The surface this binder covers is mostly helical, a spread of aromatic and aliphatic side chains with charged residues among them. It belongs to a Mut7-C RNAse domain-containing protein from Desulfobacterales, and the sequence here may be just one domain of it. All the structures and binding effects that follow are computed, not measured.

Target: MQAPLSLLFAADSTLGKLVKYLRLAGFDTLLDARPPDAARLNMLAAPHRIILTRSVRVKKTIGDAQVIFIRANDPSDQMLQVFTELHLQFKDLHPLTRCALCNRLLTAVPKDKAQGRVPDYTWQQHCLFKECPECKRIYWQGTHAKRWMMRVREKISH

Starting minibinder, 67 residues: MEEKLEKLLEENNPFAIIAWMAEMNDGKLTKSQRKSMSKKMKKMGFSKKEREKILELLEKILKEENQ

The binder has four helices. Helix 2 lies across target L24, L80, F90 and W148, helices 1 and 4 meet the target stretch from W148 to I156, and helix 3 faces target D74, S76 and D77. Each round swaps residues in the parent, the best design so far, and only an improvement replaces it.

Round 1 swaps L to E at position 9 and Q to R at position 33, and according to the structural model, binding falls sharply. In the parent, L9 on helix 1 rests against target M149 and R153, while Q33 on helix 3 hydrogen-bonds to target S76. The variant cannot be placed reliably, so there are no new contacts to read, and neither swap can be singled out.

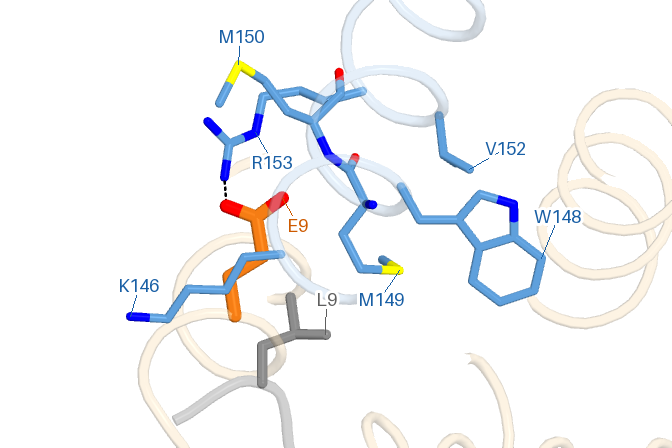
L to E at binder position 9, with the old side chain gray, the new one orange, and target residues including M149 and R153 blue. Only one of the repeated predictions is pictured each time, with dashes for its possible hydrogen bonds; the text counts only contacts that most of the models share.

In round 2, E to D at position 65 spares predicted affinity. This helix 4 residue forms a salt bridge with target R151 either way, so the pairing seems to tolerate an acid one methylene shorter. The parent stays.

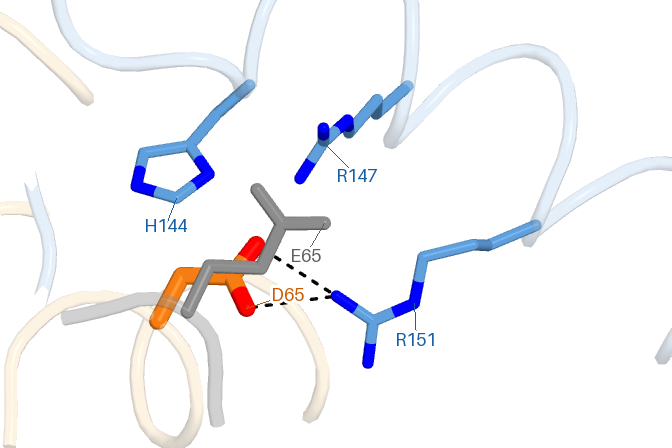
E to D at binder position 65, with target H144, R147 and R151.

In round 3, M to V at position 21 appears to leave the modelled binder far worse at binding. The methionine reaches from helix 2 to target Y21, P75, S76 and M79, and with valine no trustworthy pose emerges. A short, branched side chain probably cannot fill that site as a long, flexible one does.

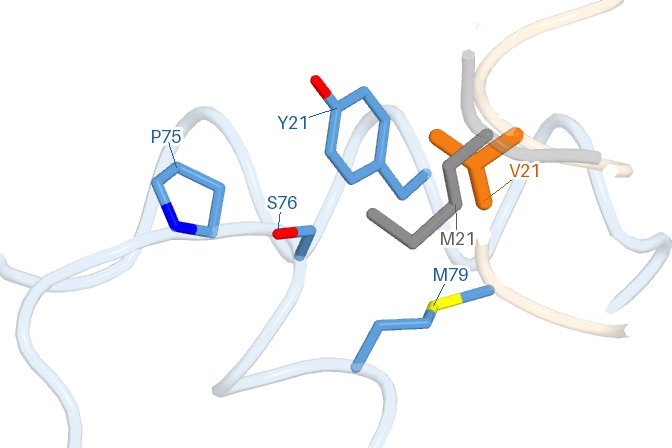
M to V at binder position 21, with target Y21, P75, S76 and M79.

Round 4 combines L to I at position 5 with Q to N at position 33, which is predicted to make the design bind far worse. Binder L5 touches target I156 and binder Q33 bonds to target S76, but the variant's placement is uncertain. Position 33 has now figured in two large losses, which suggests that glutamine's reach matters, though both times a second swap clouds the reading.

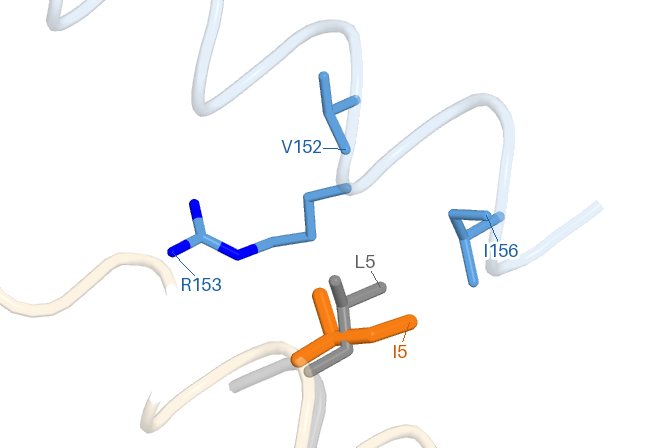
L to I at binder position 5, with the variant laid onto the earlier design's pose beside target V152, R153 and I156.

Round 5 swaps W to F at position 20 and E to L at position 23, and by the model, binding decreases. Binder W20 sits against target L24, A25, F90 and L93, whereas the phenylalanine meets A25, L93 and P95. Binder E23 lies against the target loop at G142 and T143, where leucine finds no lasting contact. Helix 3 also loses its hydrogen bonds to target D74 and D77. This round alone cannot divide the cost between the swaps.

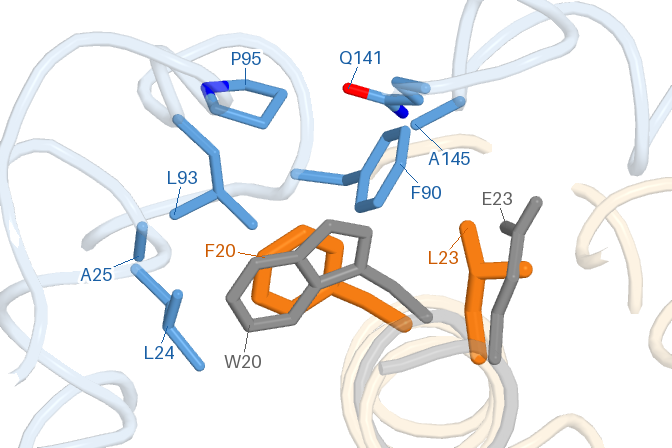
W to F at binder position 20 and E to L at 23, with target L24, A25, F90, L93 and P95.

In round 6, F to I at position 15 with M to E at position 21 severely compromises predicted affinity. In the parent, F15 leans on target W148 and M21 fills the site between target Y21 and M79. The variant has no dependable pose. Burying a carboxylate in the methionine's largely nonpolar site should be costly, though the lost ring may also count.

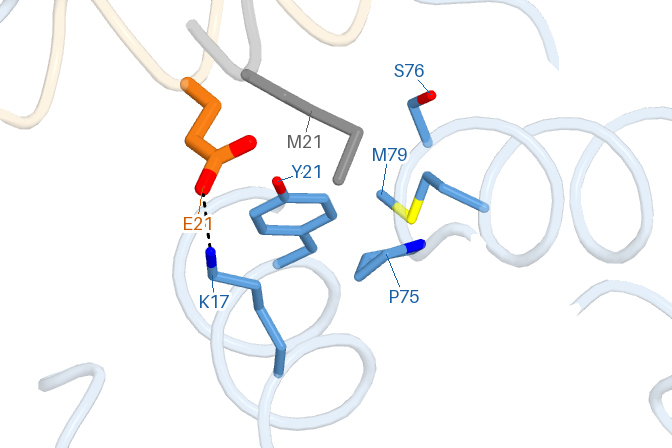
M to E at binder position 21, with target K17, Y21, P75, S76 and M79.

In round 7, S to H at position 32 appears, in this model, to leave the design better at binding. The serine hydrogen-bonds to target D74. Histidine lies against both D74 and D77 and bonds to D77, which binder S36 ceases to do. Its larger polar ring plausibly suits this acidic pair by spanning them, and H32 is carried forward.

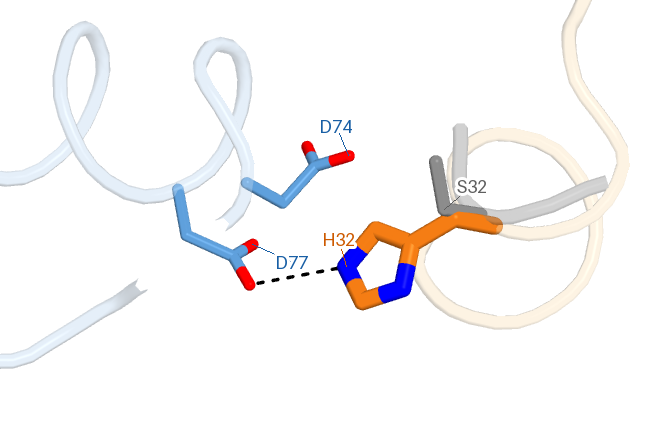
S to H at binder position 32, with target D74 and D77.

Round 8, A to E at position 19, is predicted to make the design bind far worse. The alanine's methyl sits against target W148, and the glutamate variant cannot be positioned with confidence. There is probably neither room nor a charge partner for an acid so close to that ring.

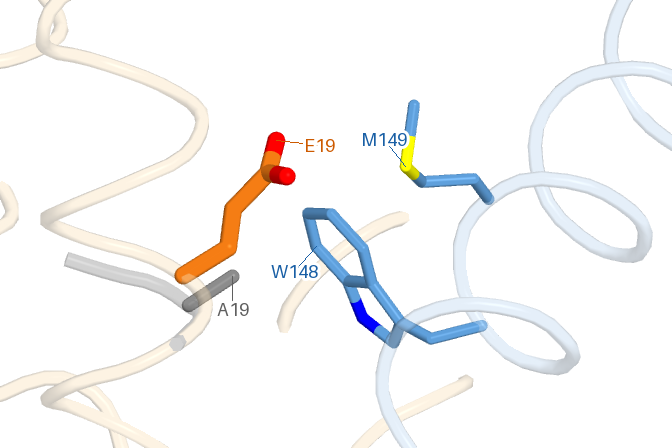
A to E at binder position 19, with target W148 and M149.

Round 9 swaps L to E at position 9 and E to D at position 65, and computed binding increases. Binder E9 gives up the leucine's contact with target W148, keeps M149 and forms a salt bridge with R153. Binder D65 keeps target R151 but drops a second bridge, to R147, that this parent has. Both swaps are kept, with neither isolated. Since E9 is acceptable here, suspicion for round 1 shifts toward binder R33, although the parents differ.

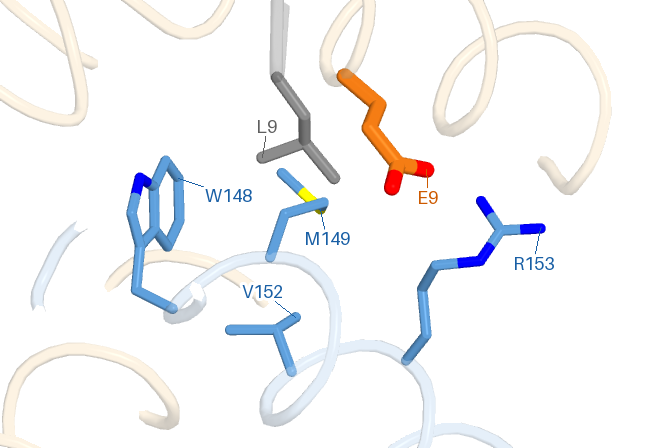
L to E at binder position 9, with target W148, M149, V152 and R153.

In round 10, P to A at position 14 leaves predicted affinity about where it was. Both residues touch target L80 from the start of helix 2, so either small nonpolar group seems to serve. New hydrogen bonds from binder D65 and N66 to target T143 and Y121 bring no evident gain, and the proline stays.

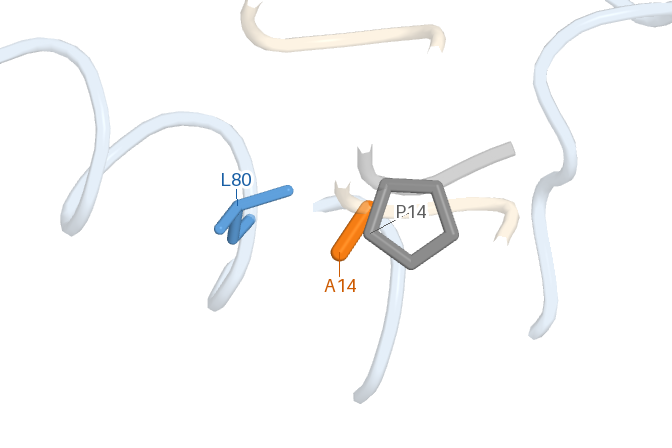
P to A at binder position 14, with target L80.

In round 11, A to Q at position 16 appears to leave the modelled binder better at binding. Glutamine retains the alanine's contact with target F90 and reaches on to hydrogen-bond with the backbone of A145. Binder E23 gains a bond to the backbone of target H144, while binder D65 loses its bridge to target R151. The added polar anchoring may outweigh that loss, and Q16 joins the parent.

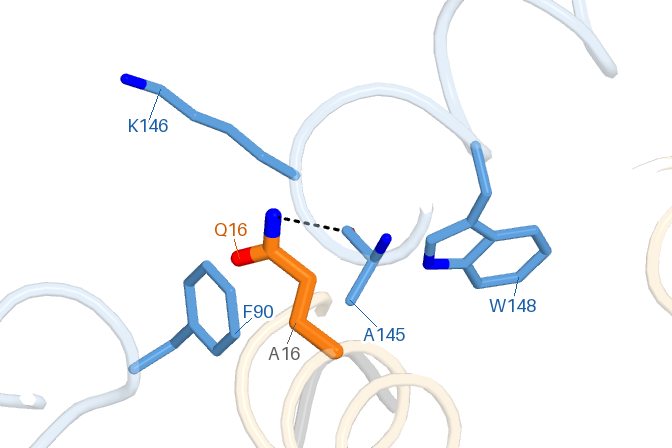
A to Q at binder position 16, with target F90, A145, K146 and W148.

Round 12 pairs L to F at position 57 with D to L at position 65, which is expected to make the design bind worse. Binder L57 contacts target V152, K155 and I156, and the bulkier ring loses V152. At position 65, a hydrogen bond to target H144 gives way to packing against T143 and W148. Making helix 4 greasier evidently does not help here, but either swap could be responsible.

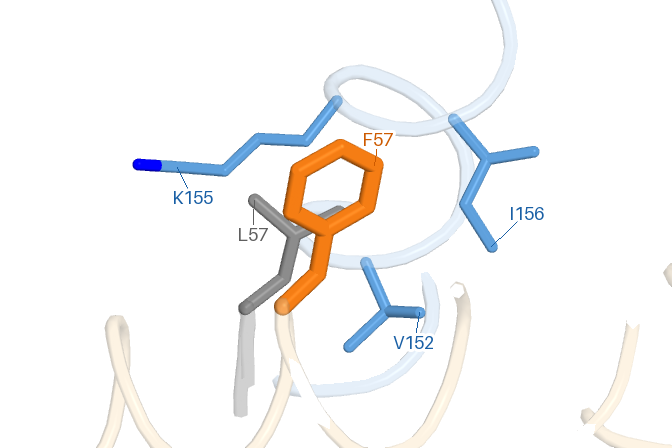
L to F at binder position 57, with target V152, K155 and I156.

Round 13 swaps W to L at position 20 and M to V at position 21, and according to the model, binding drops steeply. Binder L20 stays near target F90 and L93 but loses the tryptophan's contacts with Y21, L24 and A25. Binder V21 keeps target S76 and M79 and finds F83, but misses Y21 and P75. Both shorter side chains thus withdraw from the target helix bearing Y21, and round 3 suggests that valine alone could account for much of the loss.

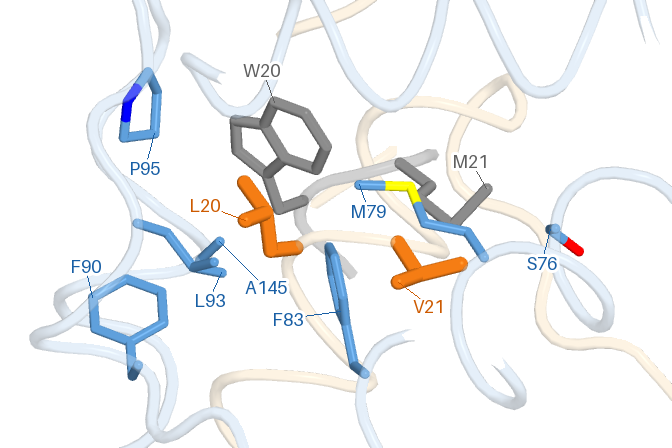
W to L at binder position 20 and M to V at 21, with target S76, M79, F83, F90 and L93.

In round 14, L to Q at position 5 with E to M at position 6 compromises predicted affinity. In the parent, L5 only grazes target R153 and I156, and E6 just brushes R153. The glutamine settles against R153, while the methionine has no stable partner. Removing an acid near that arginine may matter, but such faint contacts do not really explain the result.

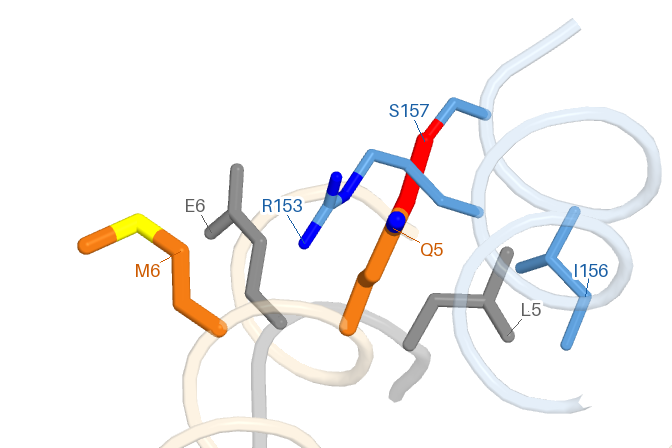
L to Q at binder position 5 and E to M at 6, with target R153, I156 and S157.

In round 15, E to F at position 9 with N to T at position 13 appears to leave the design better at binding in the model. Binder F9 trades the salt bridge to target R153 for a nonpolar seat on W148, M149 and V152. Binder T13, like the asparagine, touches target Q89 and bonds to the backbone of F90. The ring is the more visible change, but its share is not isolated. Both swaps go forward.

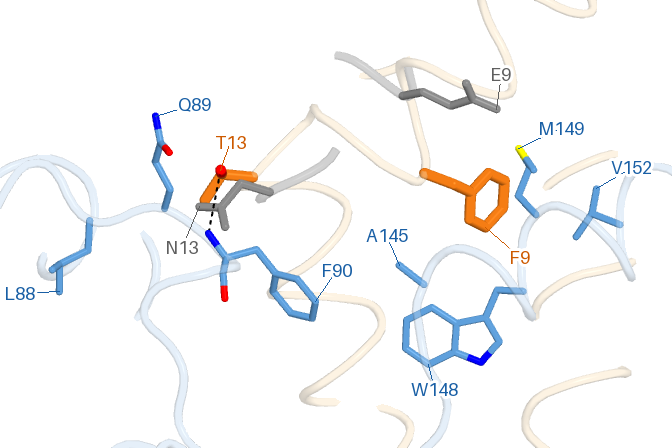
E to F at binder position 9 and N to T at 13, with the old binder laid onto the new pose beside target Q89, F90, W148, M149 and V152.

Round 16, W to F at position 20, is predicted to make the design bind much as before, so the tryptophan stays. Phenylalanine preserves the contacts with target L24, A25, F90 and L93 and adds P95. A smaller aromatic seems sufficient, which points to the replacement of binder E23 as the likelier problem in round 5, allowing for the different parent.

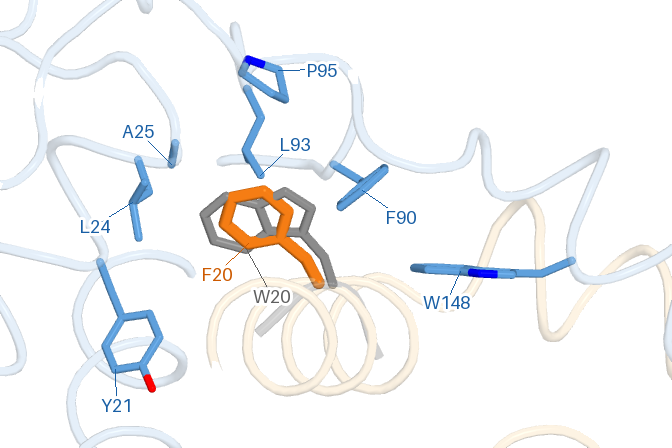
W to F at binder position 20, with target L24, A25, F90, L93 and P95.

The best design is the one from round 15, which differs from the start at F9, T13, Q16, H32 and D65. It is predicted to bind far better than the starting design, and its interface is modelled with confidence.

Final design: MEEKLEKLFEENTPFQIIAWMAEMNDGKLTKHQRKSMSKKMKKMGFSKKEREKILELLEKILKEDNQ

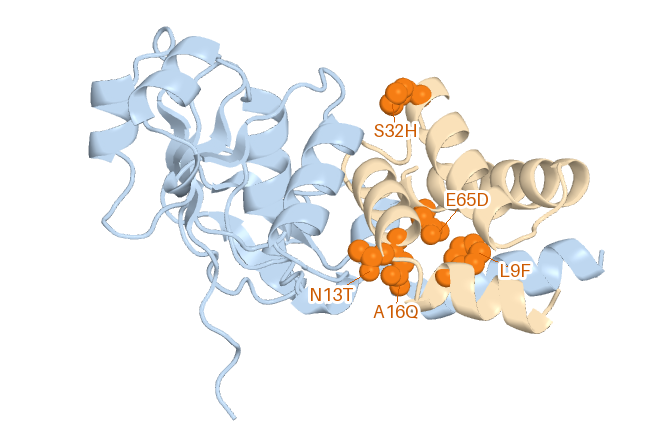
The whole final complex, with the target pale blue, the binder pale orange, and side chains that differ from the start as orange spheres.

The predictions favor a binder built around a nonpolar face on helix 2. That means an aromatic at position 20 against target L24, A25, F90 and L93, methionine at 21 reaching target Y21 and P75, and a small residue at 19 beside target W148. Binder I17 is well embedded in this face, though never varied. On the flanks, the best design puts phenylalanine at 9 and leucine at 57 around target V152, although position 9 also accommodates glutamate paired with target R153.

Around that core, the model favors polar side chains with enough reach: histidine at 32 for target D74 and D77, and glutamine at 16 beside target F90, each a predicted gain on its own. Binder Q33 and E23 look worth keeping, on the weaker evidence of paired swaps, while position 65 takes either acid and position 14 takes proline or alanine. Above all, the predictions argue against valine at 21 and an acid at 19, and with less certainty against an acid at 21 or nonpolar replacements for the acids at 6, 23 and 65.